The starting design is an antibody Fv modelled against a bacterial FMN-dependent NADH:quinone oxidoreductase, with loops from both its chains resting on the enzyme.

Target sequence: MKNILFLQCSPHGETSLGTQVAREVIERLRDAYPGVSVVVRDLAAEPLAPIAGDYAMAITGSRAFDDPAFSCSETLIAELERCDFLLVGTPMHNFTVPAALKLWIDYVLRIGRTFAGTPEGKVGLLKDRPALVLVRSGGVCTGPFARQPDFLTPYLRHALATIGIADTDFHYLEGVAPDAGQLAAFRRSVAASRALRSFHGESV

Starting design: VH: EVQLVESGGGLVQPGGSLRLSCAASGFSVSDYAMHWVRQAPGKGLEWVGAIYLSVDYINYADSVKGRFTISADTSKNTAYLQMNSLRAEDTAVYYCARDLTDDGIPILGYWGQGTLVTVSS VL: DIQMTQSPSSLSASVGDRVTITCRASQVIHKGLAWYQQKPGKAPKLLIYAAFLLNSGVPSRFSGSGSGTDFTLTISSLQPEDFATYYCQQTYSLPVTFGQGTKVEIK

Here is the predicted structure of the unmutated complex.
Amino acid sequence: MKNILFLQCSPHGETSLGTQVAREVIERLRDAYPGVSVVVRDLAAEPLAPIAGDYAMAITGSRAFDDPAFSCSETLIAELERCDFLLVGTPMHNFTVPAALKLWIDYVLRIGRTFAGTPEGKVGLLKDRPALVLVRSGGVCTGPFARQPDFLTPYLRHALATIGIADTDFHYLEGVAPDAGQLAAFRRSVAASRALRSFHGESV
Amino acid sequence: EVQLVESGGGLVQPGGSLRLSCAASGFSVSDYAMHWVRQAPGKGLEWVGAIYLSVDYINYADSVKGRFTISADTSKNTAYLQMNSLRAEDTAVYYCARDLTDDGIPILGYWGQGTLVTVSS
Amino acid sequence: DIQMTQSPSSLSASVGDRVTITCRASQVIHKGLAWYQQKPGKAPKLLIYAAFLLNSGVPSRFSGSGSGTDFTLTISSLQPEDFATYYCQQTYSLPVTFGQGTKVEIK
């Protein structure tokens, strides 16, 4: 492992329990892989500019992919292309990804750059890599006591698969104020995640 | 079945004009970018320009800009290349081509048979 | 404008040979590359797009690779019907530009 990209999507930043556990994962990976580079993309603290008309015109036209309108998109795609491991710390907002993460997705999913159109559908152009997604949900959306549907995992899994990232692993911490037992169980779940085992052979 | 059939080629004097047609079948010309590509005898391929009606896009190679006009008639499902102020270096086989998909990426998936334009005095 | 340079300009090979043609872009085009085959007196035919995706109906002996500026078309076992000129094309920006072509001749 040489490069980690961490997408921090919580408007609460470092006070979010999801962000804190994501930082713990990063520190474990730094201990296991001295000299690993970590790029932090904080989508909440440093918001991306909204999709503008020039971007919309560029992406739907038969024009150039080197259009200046793609400058932000190219920066984000380059960060993703360089990483060996994608870590996402995100809340669930209104049953799915927050607006800030959706905007990142809108910039990164780019026809001809990260996926190709074919007569039969879309084909991803990026090399696959482990993606670990840590989700904070105020409501219960998983398991037998779920009170609301989960559209975050199906959506993000599909979006990442569209660009060629199929090795995705999702872990949820539910409740507005989870107790110490819930937090401990979440940490154990993340530590045993397929993404961490498949990359560095932890806990064989 | 996607088909493209060019017509209108022939012999023309320098400074003259000629209009090429590309009759399309199996799809609507309004839904895909349509390209003109030329090949001088014994030479390689040179892009001339494109039209993509659904996004109001028309563009030309610098070598023909101001002299050539690309248009399309959706009622006839036909693209056109109007060539004015013709020069000897415009002598080529002219192909029309359609993008592979409707995403505007210039992957020339379908080609016509070509029509020869000869500019000679 | 993005310049596309093919190598070699021509080659001769025997049936069954592995043939490799290269294409270099003057700037980064990522995977924005297509390959065409043109037989004498015929229109070009799309072989490969997005650097590595095989177009429908194209034999599996054709493959493409590369990303960035350097790209390769490979014919794993040359057949008599593969006698043709091959062109690369960048699909990254306008104007659309082609390589100068590589003529493949069967010995």

Binder residues carry H: for the heavy chain or L: for the light chain, numbered sequentially along each, while target residues have no prefix. All structures and effects described here come from a predictive model, with no binding measurements behind them.

In CDR-H3, H:L100 lies against P119, H:T101 against T118, H:D103 against I111 and H:I105 against F65. H:Y57 and L:L94 flank R63, and L:Y92 joins in on F65. L:H30 hydrogen bonds to R113 and L:K31 to the backbone of L125, while L:Y49, L:F52 and L:L53 cover T118, L125 and V123 respectively. Each step tests one replacement against the parent sequence, meaning the best design up to that point.

H:G104, in CDR-H3, only grazes R63. What does H:G104D do?

Prediction: The modelled interaction is about as strong as before. The aspartate hydrogen bonds to S62, including its backbone, and H:T101 gains contact with P119. The cost of taking a carboxylate out of water may cancel these gains. The parent sequence keeps its glycine.

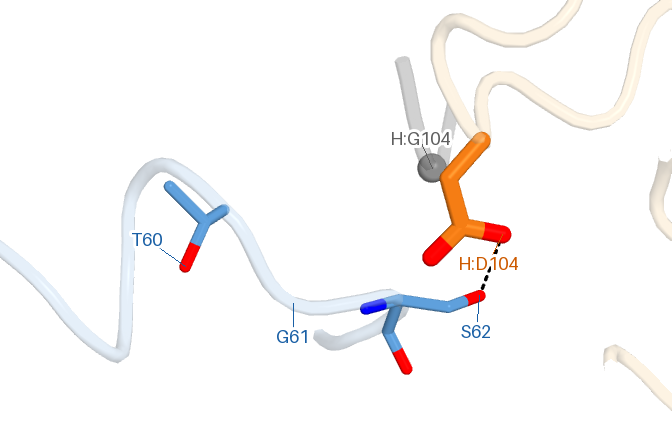
H:G104D near target T60, G61 and S62, with the old side chain in gray, the new one in orange and target residues in blue. Dashes in these pictures mark polar contacts in a single prediction; the discussion ignores those that don't recur across predictions.

L:S93, in CDR-L3, brushes A64 and F65. How does L:S93A fare without the hydroxyl?

Prediction: Expected affinity hardly moves. Alanine makes no lasting contact with the target, and serine apparently contributes little in this pose. The replacement is not kept.

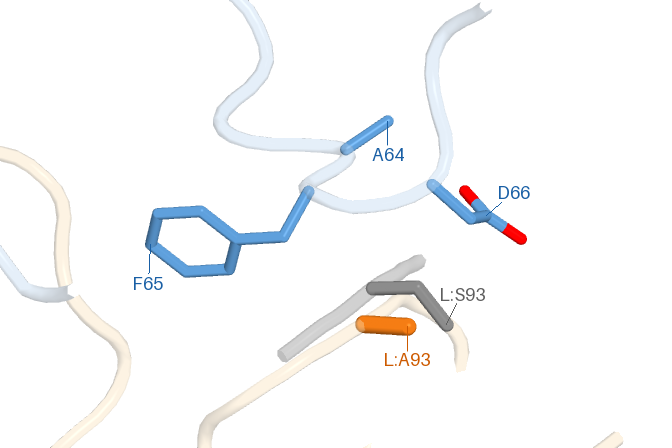
L:S93A with target A64, F65 and D66.

L:F52, in CDR-L2, rests on L125. What follows from enlarging its ring with L:F52W?

Prediction: The design is less likely to bind, by the model, which cannot place it on the target with confidence. The bulkier indole may fit poorly beside L125, but there are no reliable contacts to confirm this. Phenylalanine stays.

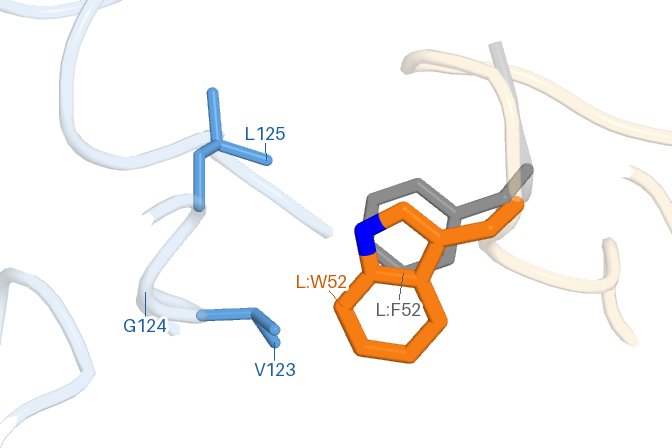
L:F52W with target V123, G124 and L125.

Back at the glycine that skims R63, what is the effect of H:G104P?

Prediction: This is a predicted gain, and the design becomes the parent sequence. Proline sits against T60 and R63, and its backbone hydrogen bonds to R63. Its ring adds nonpolar surface and restricts a flexible backbone, which may hold CDR-H3 in a suitable shape. Aspartate offered neither feature, so simply adding a side chain here does not seem enough.

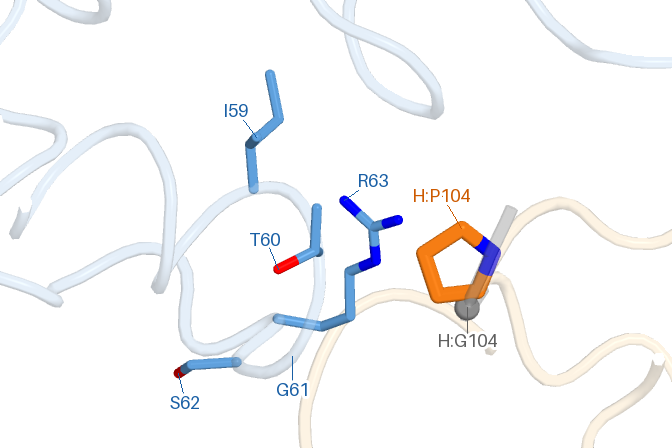
H:G104P with the target stretch from I59 to R63.

Next door, H:D103 leans on I111. How does the longer, uncharged side chain of H:D103Q compare?

Prediction: The replacement is expected to reduce affinity. Glutamine still touches I111 and H:P106 picks up R63, but L:F52 loses its contact with L125. The extra length or the missing charge may shift the way the Fv sits. Aspartate is retained.

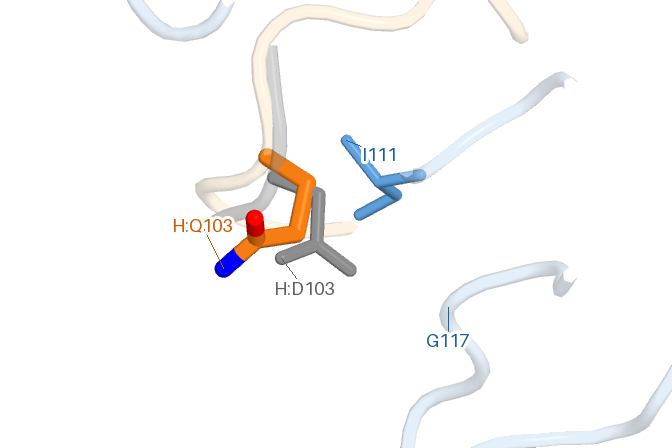
H:D103Q with target I111 and G117.

H:L100, also in CDR-H3, lies against P119. What happens when H:L100V shortens it?

Prediction: The modelled interaction gets weaker. Valine still reaches P119, and L:S93 settles against A64, so no lost contact explains the result. A shorter side chain that branches close to the backbone may cover the proline ring less well or alter the loop's shape. Leucine remains.

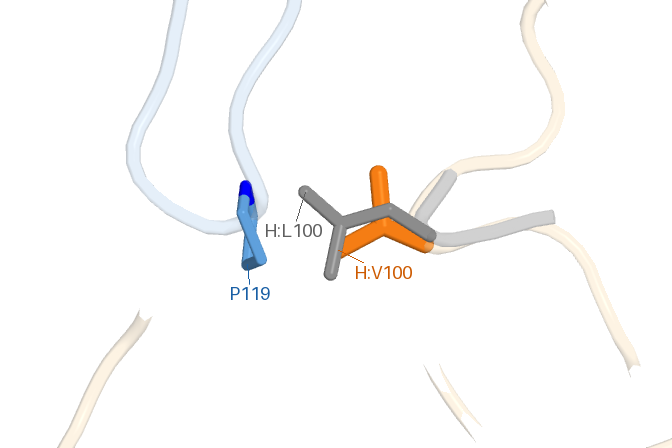
H:L100V with target P119.

In the current parent sequence, H:Y57 of CDR-H2 makes only glancing contact with G61. Does H:Y57F change anything?

Prediction: There is no appreciable change in expected affinity. Phenylalanine rests on S62, and the tyrosine hydroxyl seems dispensable at this edge of the interface. With no advantage to the swap, tyrosine stays.

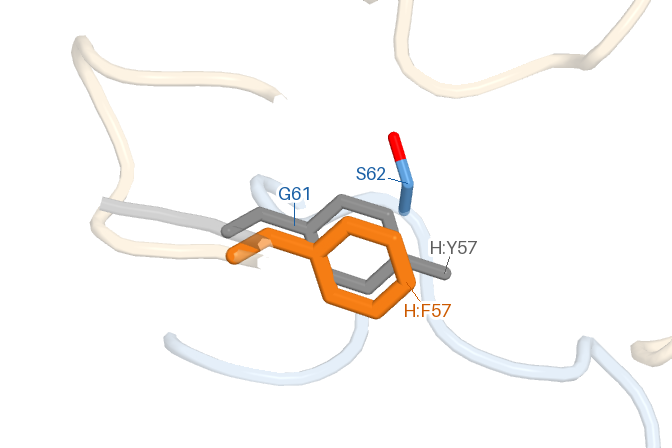
H:Y57F with target G61 and S62.

H:V55, in the same loop, just reaches T60. What comes of adding a carbon with H:V55I?

Prediction: The predicted effect is neutral. Isoleucine makes contact with G61, as does H:P104, but these additions probably bury too little surface to matter. The parent sequence is unchanged.

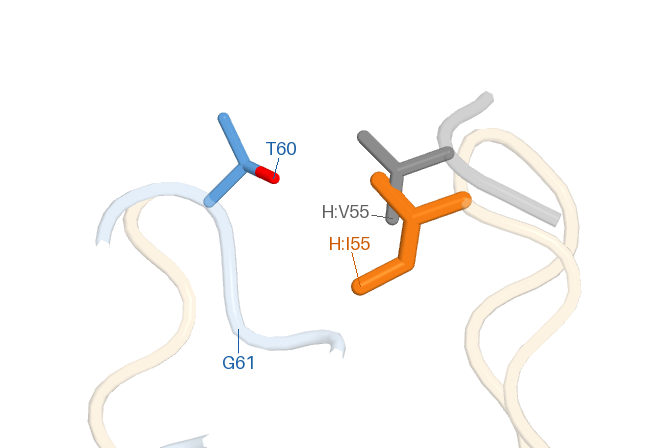
H:V55I with target T60 and G61.

L:Y92, in CDR-L3, sits against F65. How does L:Y92L, which removes the aromatic ring, affect the design?

Prediction: It is about as likely to bind as before, by the model. Leucine keeps the contact with F65, suggesting that an aliphatic side chain can stand in for the ring. It is not carried forward.

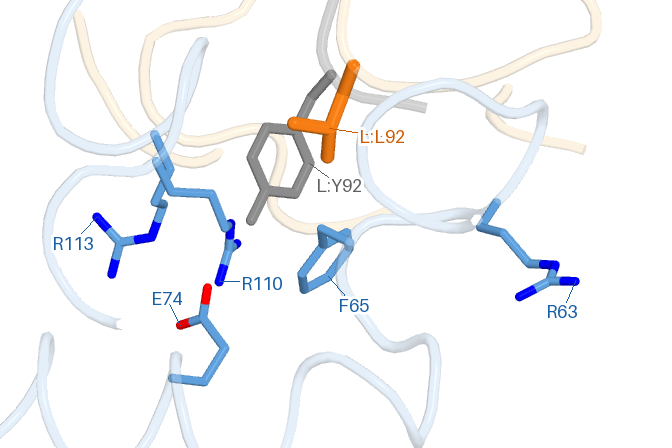
L:Y92L with target R63, F65, E74, R110 and R113.

And what if the same tyrosine on F65 gives way to a polar amide, in L:Y92Q?

Prediction: Expected affinity again holds level. Glutamine also lies against F65, and L:S93 makes contact with A64. Since aromatic, aliphatic and polar residues all serve, the position is probably partly exposed and needs little more than some surface to lay against F65. Tyrosine remains in place.

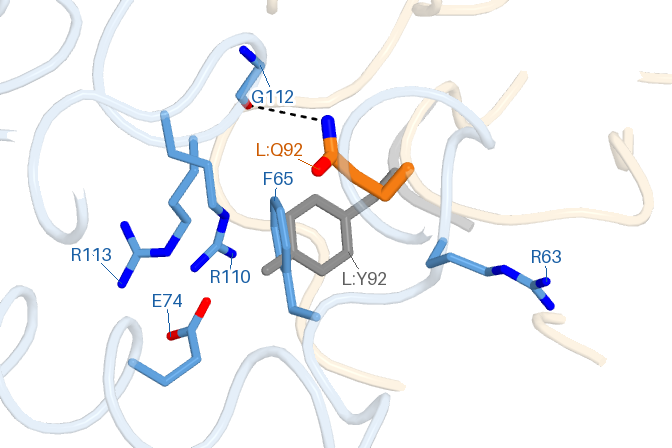
L:Y92Q with target R63, F65, E74, R110, G112 and R113.

Returning to H:D103 and its contact with I111, what does H:D103N do by keeping the size and removing the charge?

Prediction: The result is a predicted loss, although asparagine preserves the I111 contact. Both amides fall short of aspartate, which points to the carboxylate more than to length. It might stabilize the loop or complement the target's nearby arginines, though no salt bridge appears in the model. Aspartate stays.

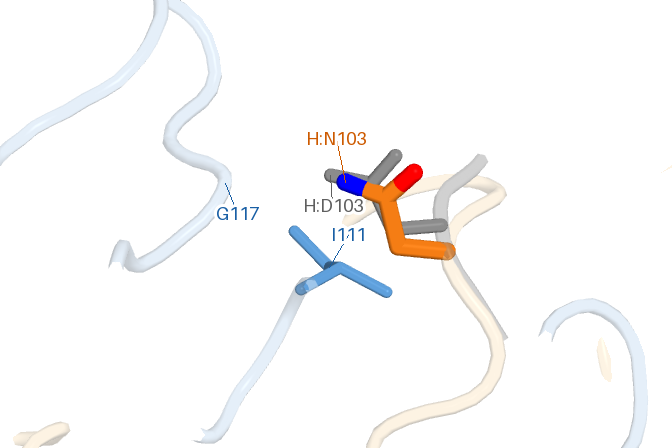
H:D103N with target I111 and G117.

L:L53, in CDR-L2, covers V123 on a target strand. How does the design respond to L:L53R?

Prediction: The replacement is expected to reduce affinity sharply, and the model finds no dependable arrangement for the complex. Leucine against valine is a natural hydrophobic pairing, and a long, charged arginine would probably be costly to bury there. The parent sequence keeps leucine.

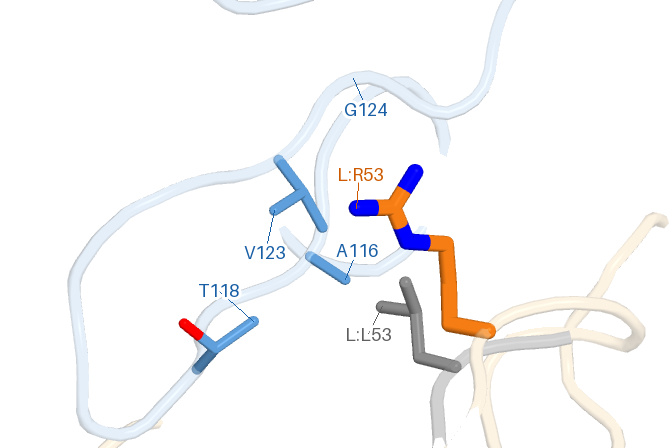
L:L53R with target A116, T118, V123 and G124.

Its neighbour L:F52 rests on L125. What is the outcome of L:F52K?

Prediction: The predicted effect is negative. Lysine finds no stable partner on the target, and L:K31 loses its hydrogen bond to the L125 backbone. Together with the tryptophan result, this suggests that L125 suits a nonpolar partner of about phenylalanine's size, which may also steady the neighbouring hydrogen bond. Phenylalanine is retained.

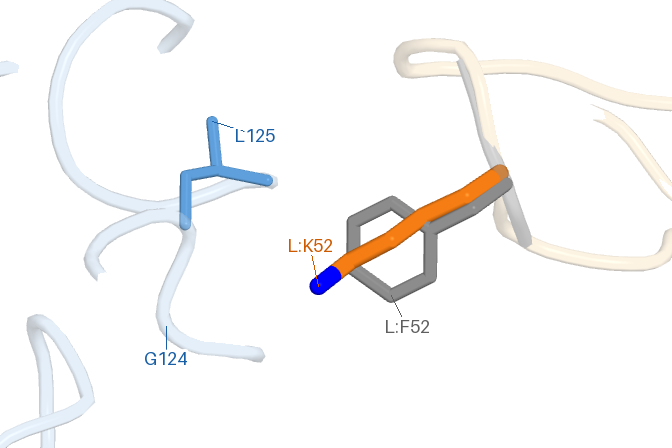
L:F52K with target G124 and L125.

L:L94, in CDR-L3, began beside R63 but has no persistent target contact in the current parent sequence. What does L:L94R bring?

Prediction: It is expected to enhance affinity, and this design becomes the parent sequence, with H:G104P still in place. Arginine hydrogen bonds to the backbone of G61, H:P104 comes against G61, and L:S93 hydrogen bonds to D66. A long hydrogen bond donor can reach a backbone carbonyl that leucine cannot use, and this probably helps seat the Fv along the whole target loop.

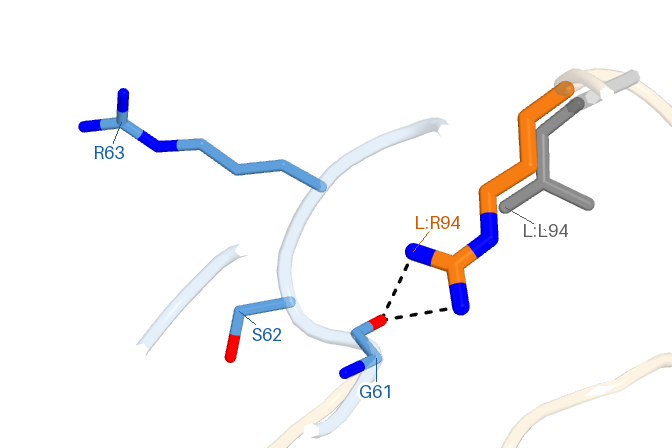
L:L94R with target G61, S62 and R63.

Now that L:S93 hydrogen bonds to D66, how does L:S93H compare?

Prediction: The modelled interaction is essentially unchanged in strength. Histidine keeps the hydrogen bond and also lies against D66, while L:Y92 hydrogen bonds to R110 and touches R113. Why these extra contacts bring no benefit is unclear. Serine stays.

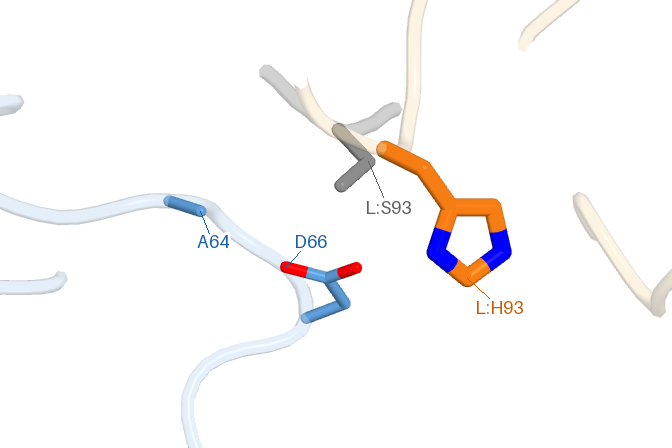
L:S93H with target A64 and D66.

L:Y49, a framework residue just before CDR-L2, lies on T118. What is the effect of L:Y49D?

Prediction: This is a large predicted loss. Aspartate only skims G117 and T118, and H:P104, across the interface, loses contact with G61. Trading a broad ring for a short, charged group probably removes a support for the whole pose. Tyrosine is kept.

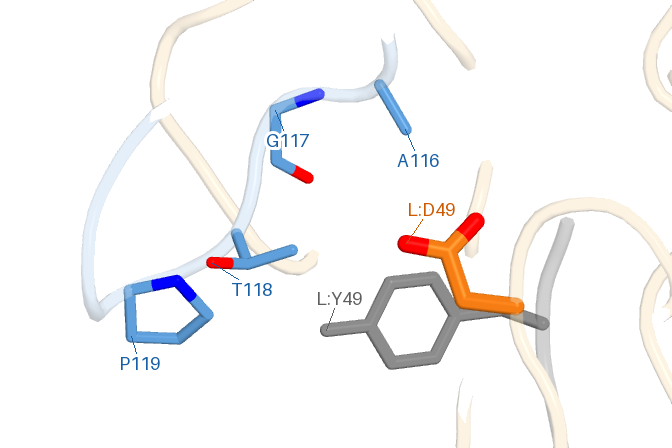
L:Y49D with the target stretch from A116 to P119.

Which design comes out best overall?

It is the one carrying H:G104P and L:L94R. By the model it is far more likely to bind than the starting design, and its interface is predicted with confidence.

Final design: VH: EVQLVESGGGLVQPGGSLRLSCAASGFSVSDYAMHWVRQAPGKGLEWVGAIYLSVDYINYADSVKGRFTISADTSKNTAYLQMNSLRAEDTAVYYCARDLTDDPIPILGYWGQGTLVTVSS VL: DIQMTQSPSSLSASVGDRVTITCRASQVIHKGLAWYQQKPGKAPKLLIYAAFLLNSGVPSRFSGSGSGTDFTLTISSLQPEDFATYYCQQTYSRPVTFGQGTKVEIK

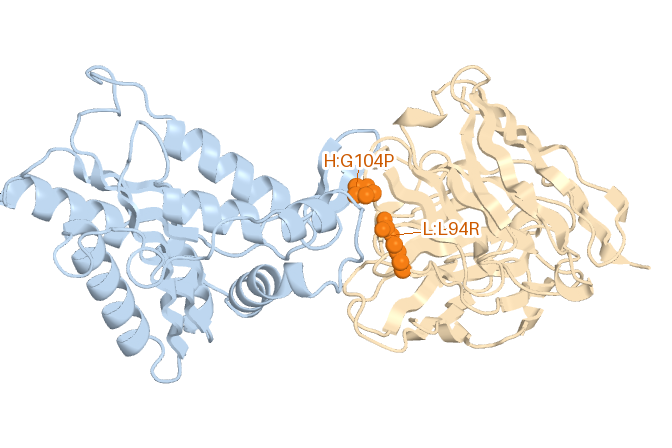
The whole final complex, with the target in pale blue, the binder in pale orange and the side chains that differ from the start as orange spheres.

What does this target want from a binder?

The predictions favor largely nonpolar cover for T118, P119, V123 and L125. That means a broad ring at L:Y49, leucines at H:L100 and L:L53, and phenylalanine at L:F52. They also favor the carboxylate of H:D103 beside I111. H:T101 on T118 and P119, H:I105 on F65, I111 and G112, and the hydrogen bonds from L:H30 to E74 and R113 and from L:K31 to L125 support the final interface too, though none of these residues was varied.

Both predicted gains lie along the target stretch from T60 to D66, which favors a rigid proline at H:104 and a long donor at L:94 reaching the G61 backbone. H:V55, H:Y57, L:Y92 and L:S93 tolerate the replacements tried without improving, so an added contact alone is a poor guide.

The model argues against the charged replacements tried at L:Y49, L:F52 and L:L53, a bulkier ring at L:F52, a shorter side chain at H:L100 and a neutral amide at H:D103. Arginine sums up the pattern: it brings a predicted gain where it can reach free backbone, and a steep predicted loss where it displaces a hydrophobic contact.